# Replacements in an antibody Fv against a SpoVG family protein

The target was a bacterial SpoVG family protein. Its modelled binding site ran mostly along the helical stretch near the C-terminus, with a small contribution from neighbouring strands.

Target sequence: MATPKNIQQDIPTPQVEARIDRLVDGDFKTKAYASATIAGAFAVHGIRIIESDKGRFVSMPQESYQKHGQTKYNDTFHAITAEARTALVEAVNTAYEQKLREQQEQNSQQAMSQQM

Starting Fv: VH: QVQLVQSGAEVKKPGASVKVSCKASGYTFTFYAINWVRQAPGQGLEWMGEIYPSSGKTYYDEKFQGRVTMTRDTSISTAYMELSRLRSDDTAVYYCARLNLAQYRSLDYWGQGTTVTVSS VL: DIQMTQSPSFLSASVGDRVTITCRASQSINNYLAWYQQKPEKAPKRLIYKASSLASGVPSRFSGSGSGTEFTLTISSLQPEDFATYYCQQTLPGKSTFGQGTKLEIK

In silico complex, binder last:
């Protein structure tokens, strides 16, 4: 006998792949911009990696608007399940760690080649 | 508040192994690598290696290759360092420290240290 | 391996003095250099990263400079709580190395 609740309650976590579009140098809170491919079919741009006093977090793309003379922000994309949010955030973080280490390895190679 | 809390002091005989734990709190454990650094009595700091908790990827100083194993358990936000075939010159305080990749791979938070004494 | 040599190994100074500690790398490390303070029986505490960037919560009397192979840590007006051992660290990927330390004591 089929159990309809099993079909209805199991929402698969979408496949998420992430890449770092660029690193930000300097003393800014934003350290990188990232993109993600969702389920092999949708691309999300404008994801940011923020390093603050509270630690690193992954910020969703936002748009700004004015309300009563104040600038306000809306996310243009976000995960609505905990599992999807974790998949997205971990993919972005892994891409960020890899990109930073690659840059630092290149800097190490440049430092050694400048031993003239 | 970022905090790294290490396991208690150990006394070992030569030839034994020791496993030191480092429990992280106050931040997302999988976002930062953990470095292990030791300090022999009256001596300076010696880097041993690092682990990236998200992937489990490790990098070791060649001096310890074959004797050191760094692992983690992400479900309890804990990193481990195991050193085998202990010798008397492995007597040291062992520290875990959080690697800040964006701050040029500096070690921004340190555990309190675990004293390991290796004696007959 | 990149050797990190600190000088002096030992320094005696009075409260209010300006103190400079030098760290020299055996080959260029760009600005991948950090400074740490360690008090007896305590873990090290990061002071400086990226050769000259002050870590959060560290007093502004601490400053770092240098790039390539030669680096300095300066304490502009020494305070009683600054008596400690100071270490530099090269932080490039691969094997990281520390200087041998500089012990700073009250004159």
């Amino acid at each position: 006998m089929a159990t309809p609740k099993n079909i209805q309650q199991d929402i698969p976590t979408p496949q998420v792949e992430a890449r770092i579009d660029r690193l930000v140098d300097g003393d800014f809170k934003t350290k990188a911009y990232a993109s993600a491919t969702i389920a092999g079919a949708f691309a999300v741009h404008g994801i940011r990696i923020i390093e603050s006093d509270k630690g690193r977090f992954v910020s969703m793309p936002q748009e700004s608007y004015q309300k009563h003379g104040q600038t306000k922000y809306n996310d243009t994309f976000h995960a609505i399940t905990a599992e999807a949010r974790t998949a997205l955030v971990e993919a972005v973080n892994t891409a960020y760690e890899q990109k930073l280490r690659e840059q630092q390895e290149q800097n190490s190679q440049q430092a050694m080649s400048q031993q003239m | 508040q970022v905090q790294l809390v290490q396991s208690g002091a150990e006394v070992k005989k030569p030839g034994a192994s020791v496993k030191v734990s480092c429990k992280a709190s106050g931040y997302t454990f999988t976002f930062y690598a953990i470095n292990w650094v030791r300090q022999a009595p009256g001596q300076g700091l010696e880097w041993m290696g690092e682990i990236y908790p998200s992937s489990g990827k490790t990098y070791y100083d060649e001096k310890f290759q074959g004797r050191v194993t760094m692992t983690r358990d992400t479900s309890i936000s804990t990193a481990y360092m195991e050193l085998s075939r202990l010798r008397s010159d492995d007597t040291a305080v062992y520290y875990c420290a959080r690697l800040n990749l964006a701050q040029y791979r500096s070690l921004d938070y340190w555990g309190q240290g675990t004293t390991v004494t290796v004696s007959s | 391996d990149i050797q990190m040599t600190q000088s002096p190994s030992f320094l005696s100074a009075s409260v209010g003095d300006r103190v400079t500690i030098t760290c020299r790398a055996s080959q260029s490390i760009n600005n991948y250099l950090a400074w740490y303070q360690q008090k007896p029986e305590k873990a090290p505490k990061r002071l400086i990263y990226k050769a000259s960037s002050l870590a959060s919560g560290v007093p502004s009397r601490f400053s770092g400079s240098g790039s390539g192979t030669e680096f300095t840590l300066t304490i502009s007006s020494l305070q009683p709580e600054d008596f400690a051992t100071y270490y530099c660290q090269q932080t490039l990927p691969g094997k990281s190395t520390f200087g041998q330390g500089t012990k700073l004591e009250i004159k």

Binder residues carry H: for the heavy chain or L: for the light chain, and target residues have no prefix. Numbering is sequential along each chain and does not follow an antibody scheme. All structures and binding outcomes here were computational predictions from a modelled interface, not measurements.

The site covered helical residues from V89 to Q115, plus E51 and R56 on the strands. In the starting model, CDR-H1 lay against the strands and the region around E90, CDR-H2 and CDR-H3 met the middle around R101, and the light chain followed the helix from Q104 onward. Each variant was made from, and compared with, the best design so far, called the reference.

## 1. H:L101→F and L:P93→D

With H:L101→F in CDR-H3 and L:P93→D in CDR-L3, the variant ranked far worse than the starting design. The leucine had rested against E97 and L100, with a backbone hydrogen bond to Q104, while the proline had touched Q104 and E105.

No reliable pose emerged for the variant. A phenyl ring may have been too bulky for the leucine's space, and aspartate may have been repelled by E105, but the two effects could not be separated. Neither replacement was kept.

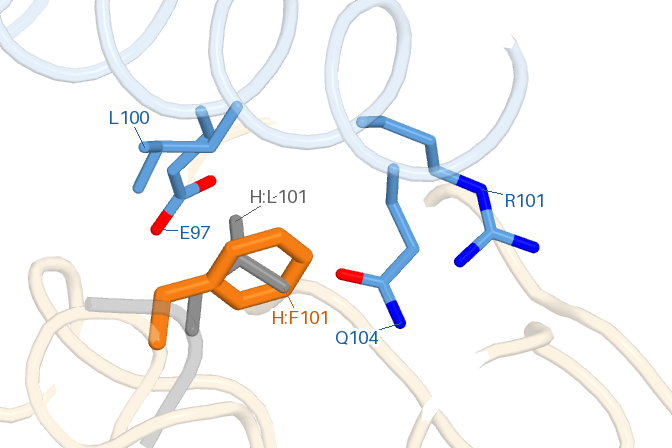
H:L101→F beside target E97, L100, R101 and Q104, with the old side chain in gray, the new one in orange and target residues in blue. Only one of the repeated predictions is pictured each time, with dashes for its possible hydrogen bonds; the text goes by what most predictions agree on, which may be fewer bonds.

## 2. L:P93→H

With the single replacement L:P93→H, the Fv was predicted to bind more tightly, and this variant became the reference. Where proline had leaned on Q104 and E105, histidine reached farther along the helix, hydrogen-bonding to S108 and packing against both S108 and M112. An imidazole offers polar nitrogens and a flat face, which plausibly suited a serine and a methionine one turn apart.

Next door, L:L92 gained a backbone hydrogen bond to Q104 and contact with N107. The improvement came despite the loss of the H:S54 hydrogen bond to E97, the H:L101 backbone bond to Q104, and L:S28 packing against A111.

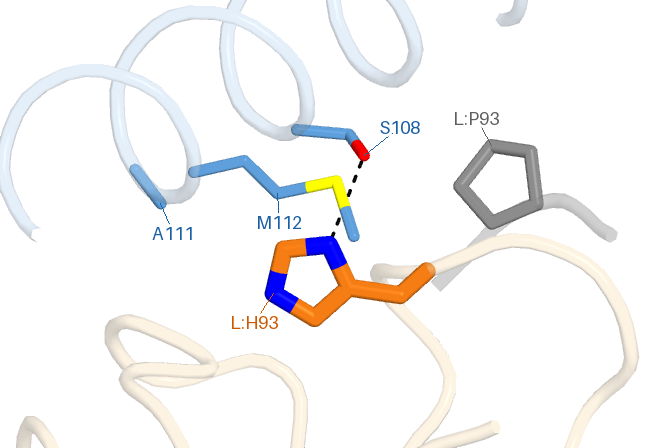
L:P93→H with target S108, A111 and M112, the earlier binder superimposed on the new pose.

## 3. H:A102→R

With H:A102→R, predicted affinity fell sharply. This CDR-H3 alanine had sat against E51, so an arginine might look like an easy route to a salt bridge. However, the variant could not be placed on the target with confidence. A likely reading is that a space fitted to a methyl group could not take a long side chain, however attractive its charge. Alanine stayed.

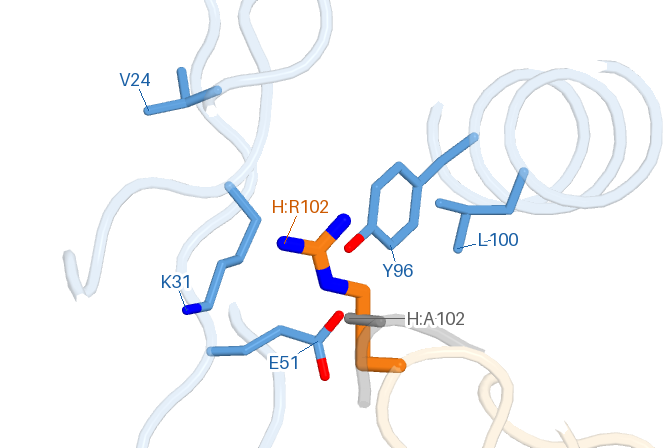
H:A102→R among target V24, K31, E51, Y96 and L100.

## 4. L:S28→D

L:S28→D in CDR-L1 underperformed the reference in silico and was dropped. Serine had only grazed A111 and Q115, whereas aspartate packed against A111. That added contact does not explain the decline. One possibility is that the carboxylate gave up some solvation beside an alanine, whose side chain offers neither a hydrogen bond nor an opposite charge.

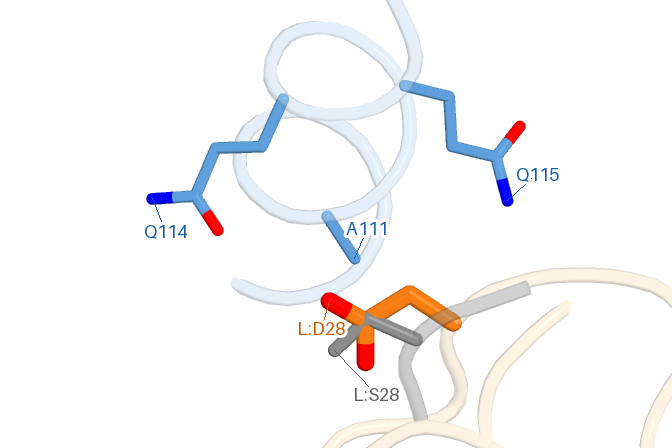
L:S28→D near target A111, Q114 and Q115.

## 5. H:L101→V

H:L101→V was expected to hurt binding badly, leaving the reference unchanged. Leucine had lain against E97 and L100, and with valine the model found no convincing arrangement. Valine is also hydrophobic, but it is shorter and branches closer to the backbone, so it may have failed to reach the helix. The phenylalanine in variant 1 was consistent with a need for leucine's shape, although it had not been tested alone.

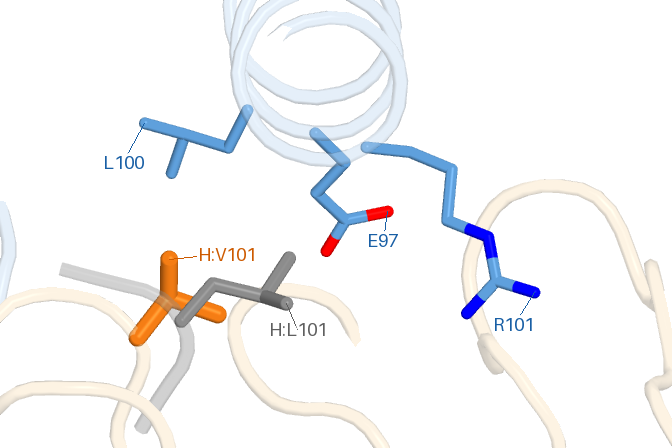
H:L101→V facing target E97, L100 and R101.

## 6. L:L92→I

The variant carrying L:L92→I in CDR-L3 ranked far worse and was discarded. In the reference, this leucine packed against N107 and S108 while its backbone hydrogen-bonded to Q104. Isoleucine gave no trustworthy complex to compare. Since the two residues are isomers, shape was the probable cause: a branch at the beta carbon could have disturbed both the side-chain fit and the backbone geometry behind that bond.

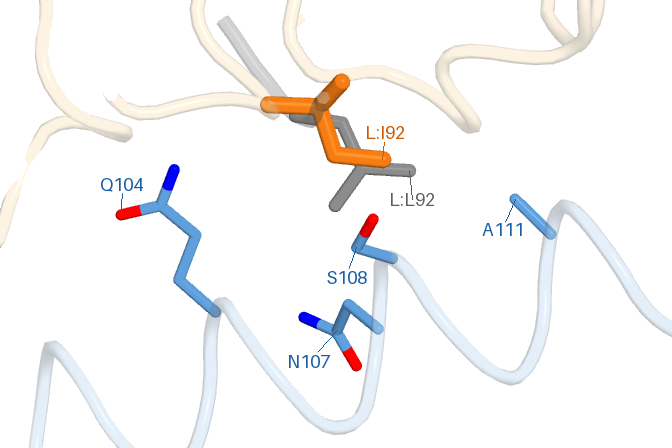
L:L92→I alongside target Q104, N107, S108 and A111.

## 7. L:L92→Y

The L:L92→Y variant was predicted to bind much more weakly. The leucine's contacts with Q104, N107 and S108 gave way to a pose too uncertain to interpret. Tyrosine's hydroxyl could in principle pair with these polar residues, but its long, rigid ring may not have fitted so close to the helix. The reference kept its leucine.

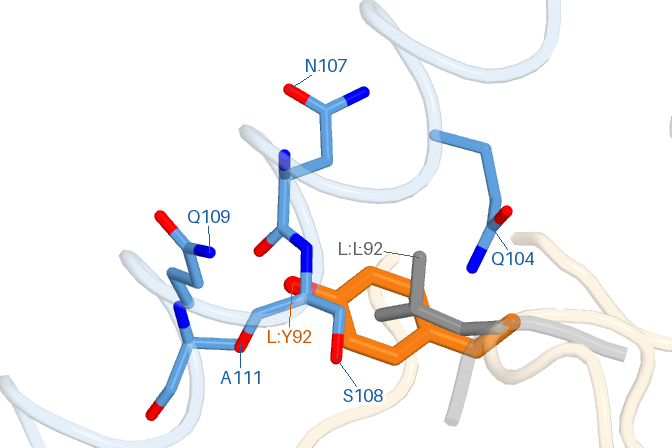
L:L92→Y with target Q104, N107, S108, Q109 and A111, the variant superimposed on the earlier design's pose.

## 8. L:I29→V and L:L92→N

Together, L:I29→V and L:L92→N underperformed by a wide margin in silico, and neither was carried forward. L:I29 in CDR-L1 had made no consistent target contact, while L:L92 had engaged Q104, N107 and S108. The variant's binding geometry was unresolved.

Asparagine roughly resembles leucine in outline but is polar, so it may have packed poorly. That would fit the other replacements at this position, though an effect of the valine on CDR-L1 could not be excluded.

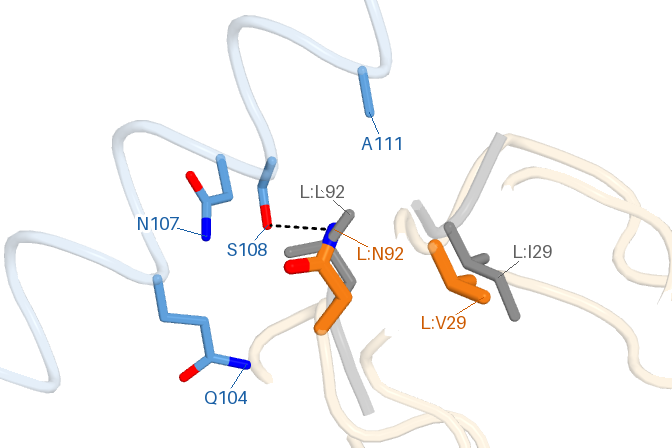
L:L92→N and L:I29→V with target Q104, N107, S108 and A111.

## 9. H:T30→H and L:N30→H

When H:T30→H was combined with L:N30→H, predicted affinity fell, so the reference stood. In CDR-H1, histidine preserved the threonine's hydrogen bond and packing with E90. In CDR-L1, histidine settled against N107 and A111, which asparagine had only brushed.

Elsewhere, H:Y32 lost its packing against R56. The larger rings may have shifted the Fv enough to loosen that strand contact, but neither replacement could be singled out.

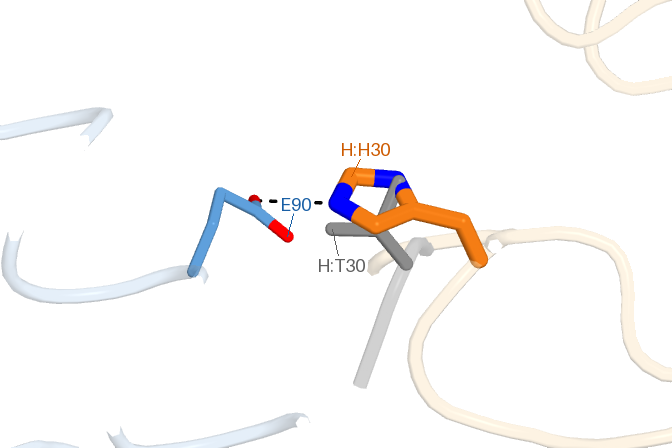
H:T30→H next to target E90.

## 10. H:R105→L

H:R105→L in CDR-H3 outperformed the reference in silico and took its place. The arginine had packed against Q104, but it had also held a positive charge close to the target's R101. Leucine kept the Q104 contact without the charge.

Relief of repulsion was the simplest explanation, since no new contact appeared. R101 already had a salt-bridge partner in H:E50, and a second cation nearby probably made that environment less favorable.

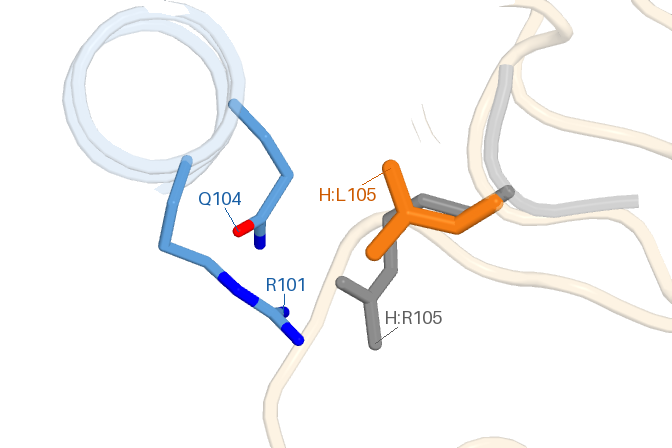
H:R105→L beside target R101 and Q104.

## 11. H:I34→M and H:L105→G

The pair H:I34→M and H:L105→G ranked better, and both entered the reference. Neither isoleucine nor methionine at H:34 in CDR-H1 made lasting contact with the target, and glycine gave up the leucine's packing against Q104. Meanwhile H:F31 gained a backbone hydrogen bond to N93, and H:Y32 lost its bond to the R56 backbone.

These contacts did not clearly account for the gain. Methionine may have adjusted the packing beneath CDR-H1, or glycine may have let CDR-H3 relax, and neither was tested alone. The result did suggest that side-chain contact from H:105 was dispensable, in keeping with charge removal as the benefit in variant 10.

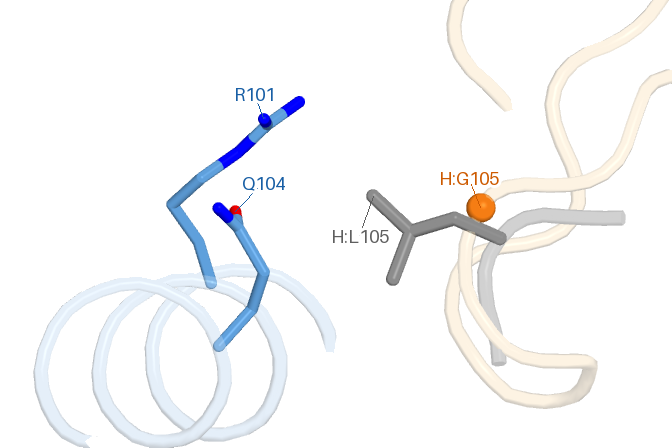
H:L105→G near target R101 and Q104.

## 12. H:F31→W

With H:F31→W in CDR-H1, the Fv was predicted to bind more weakly, and phenylalanine was retained. Its ring had bridged R56 on a strand and V89 and N93 on the helix. Tryptophan kept that packing and added both contact and a hydrogen bond with E90, while H:Y52 gained packing against R101.

However, the backbone bond to N93 disappeared, as did H:T30 packing against E90. The larger indole seemed to make its new contacts at the expense of existing ones.

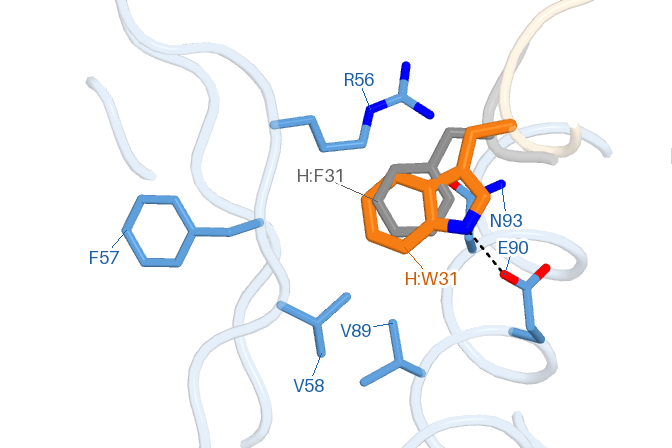
H:F31→W among target R56, F57, V58, V89, E90 and N93.

## 13. L:H93→T

L:H93→T caused a large fall in predicted affinity and was not kept. Histidine had hydrogen-bonded to S108 and rested against S108 and M112, whereas threonine yielded no dependable bound model. Threonine can form hydrogen bonds too, but its short, branched side chain probably could not span those two residues as the ring had.

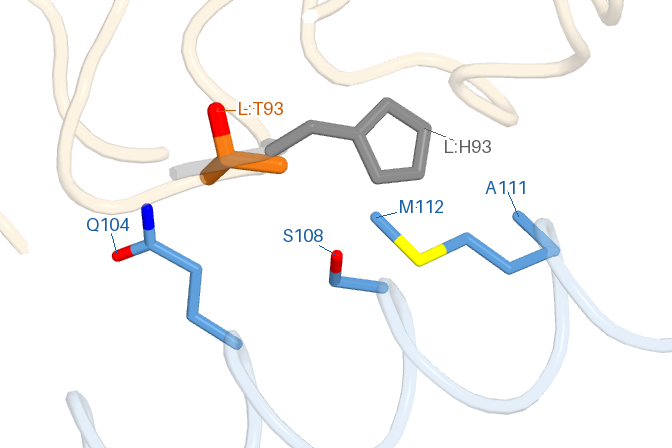
L:H93→T facing target Q104, S108, A111 and M112.

## 14. H:F31→K and L:Q27→L

Combining H:F31→K with L:Q27→L was expected to hurt binding greatly, and both were dropped. H:F31 had packed against R56, V89 and N93, and L:Q27 in CDR-L1 had touched Q115 at the opposite end of the site. The variant's position on the target remained uncertain.

Lysine removed an aromatic surface and would have brought a positive charge near R56, which was a plausible cause. The light-chain replacement may also have contributed.

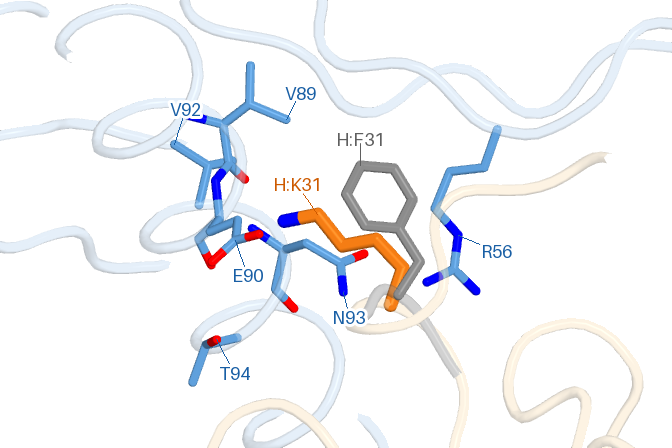
H:F31→K with target R56, V89, E90, V92, N93 and T94, the variant overlaid on the earlier design's pose.

## 15. L:H93→N

L:H93→N ranked far worse, so histidine remained. Asparagine lost the hydrogen bond to S108 and the packing against S108 and M112, and only skimmed Q104. L:T91 gained a backbone hydrogen bond to Q104, but L:L92 stopped packing against that residue, and the distant H:T30 lost its packing with E90.

Asparagine can mimic some of histidine's hydrogen bonding. Taken with the threonine result, this suggested that polarity alone was insufficient and that the ring's reach and surface mattered.

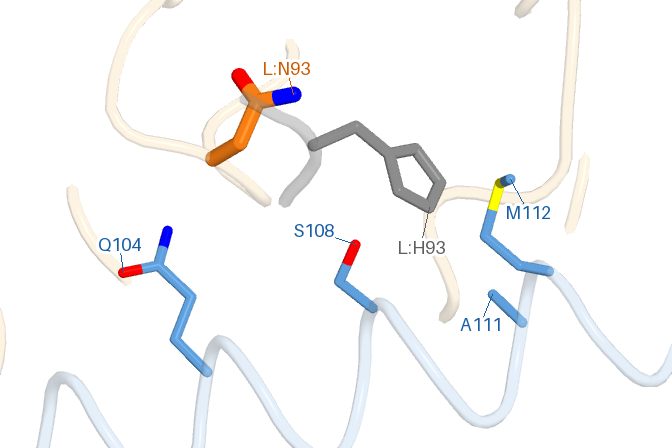
L:H93→N alongside target Q104, S108, A111 and M112.

## The final design and what this target favored

Variant 11 was the best design overall. It carried L:P93→H, H:I34→M and H:R105→G, the last by way of leucine. It ranked far better than the start, and its interface was predicted with confidence.

Final Fv: VH: QVQLVQSGAEVKKPGASVKVSCKASGYTFTFYAMNWVRQAPGQGLEWMGEIYPSSGKTYYDEKFQGRVTMTRDTSISTAYMELSRLRSDDTAVYYCARLNLAQYGSLDYWGQGTTVTVSS VL: DIQMTQSPSFLSASVGDRVTITCRASQSINNYLAWYQQKPEKAPKRLIYKASSLASGVPSRFSGSGSGTEFTLTISSLQPEDFATYYCQQTLHGKSTFGQGTKLEIK

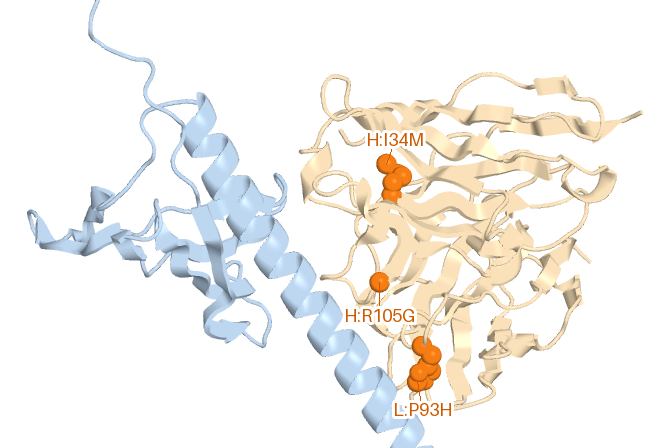
The whole final complex, with the target in pale blue, the binder in pale orange and side chains that differ from the start as orange spheres.

At the strand end of the site, the predictions favored phenylalanine at H:31 across R56, V89 and N93, flanked by H:T30 on E90 and H:Y32 on R56. In the middle, H:L101 supplied aliphatic packing against E97, L100 and R101. H:E50 and H:Y52 gave R101 a salt bridge and a hydrogen bond, although neither was varied. Nearby, the models preferred a small residue at H:102 and an uncharged one at H:105.

Farther along the helix, they favored leucine at L:92 against Q104, N107 and S108, and histidine at L:93 to bond with S108 while reaching M112. L:Y32 on Q104 and N107, and L:Q27 on Q115, completed the interface.

The predictions argued against positive charge near R101, and more tentatively near R56, as well as aspartate beside A111. They also disfavored extra bulk at H:31, H:102 and L:92, small polar substitutes for L:H93, and beta-branched substitutes for H:L101 or L:L92, however conservative those looked in the sequence.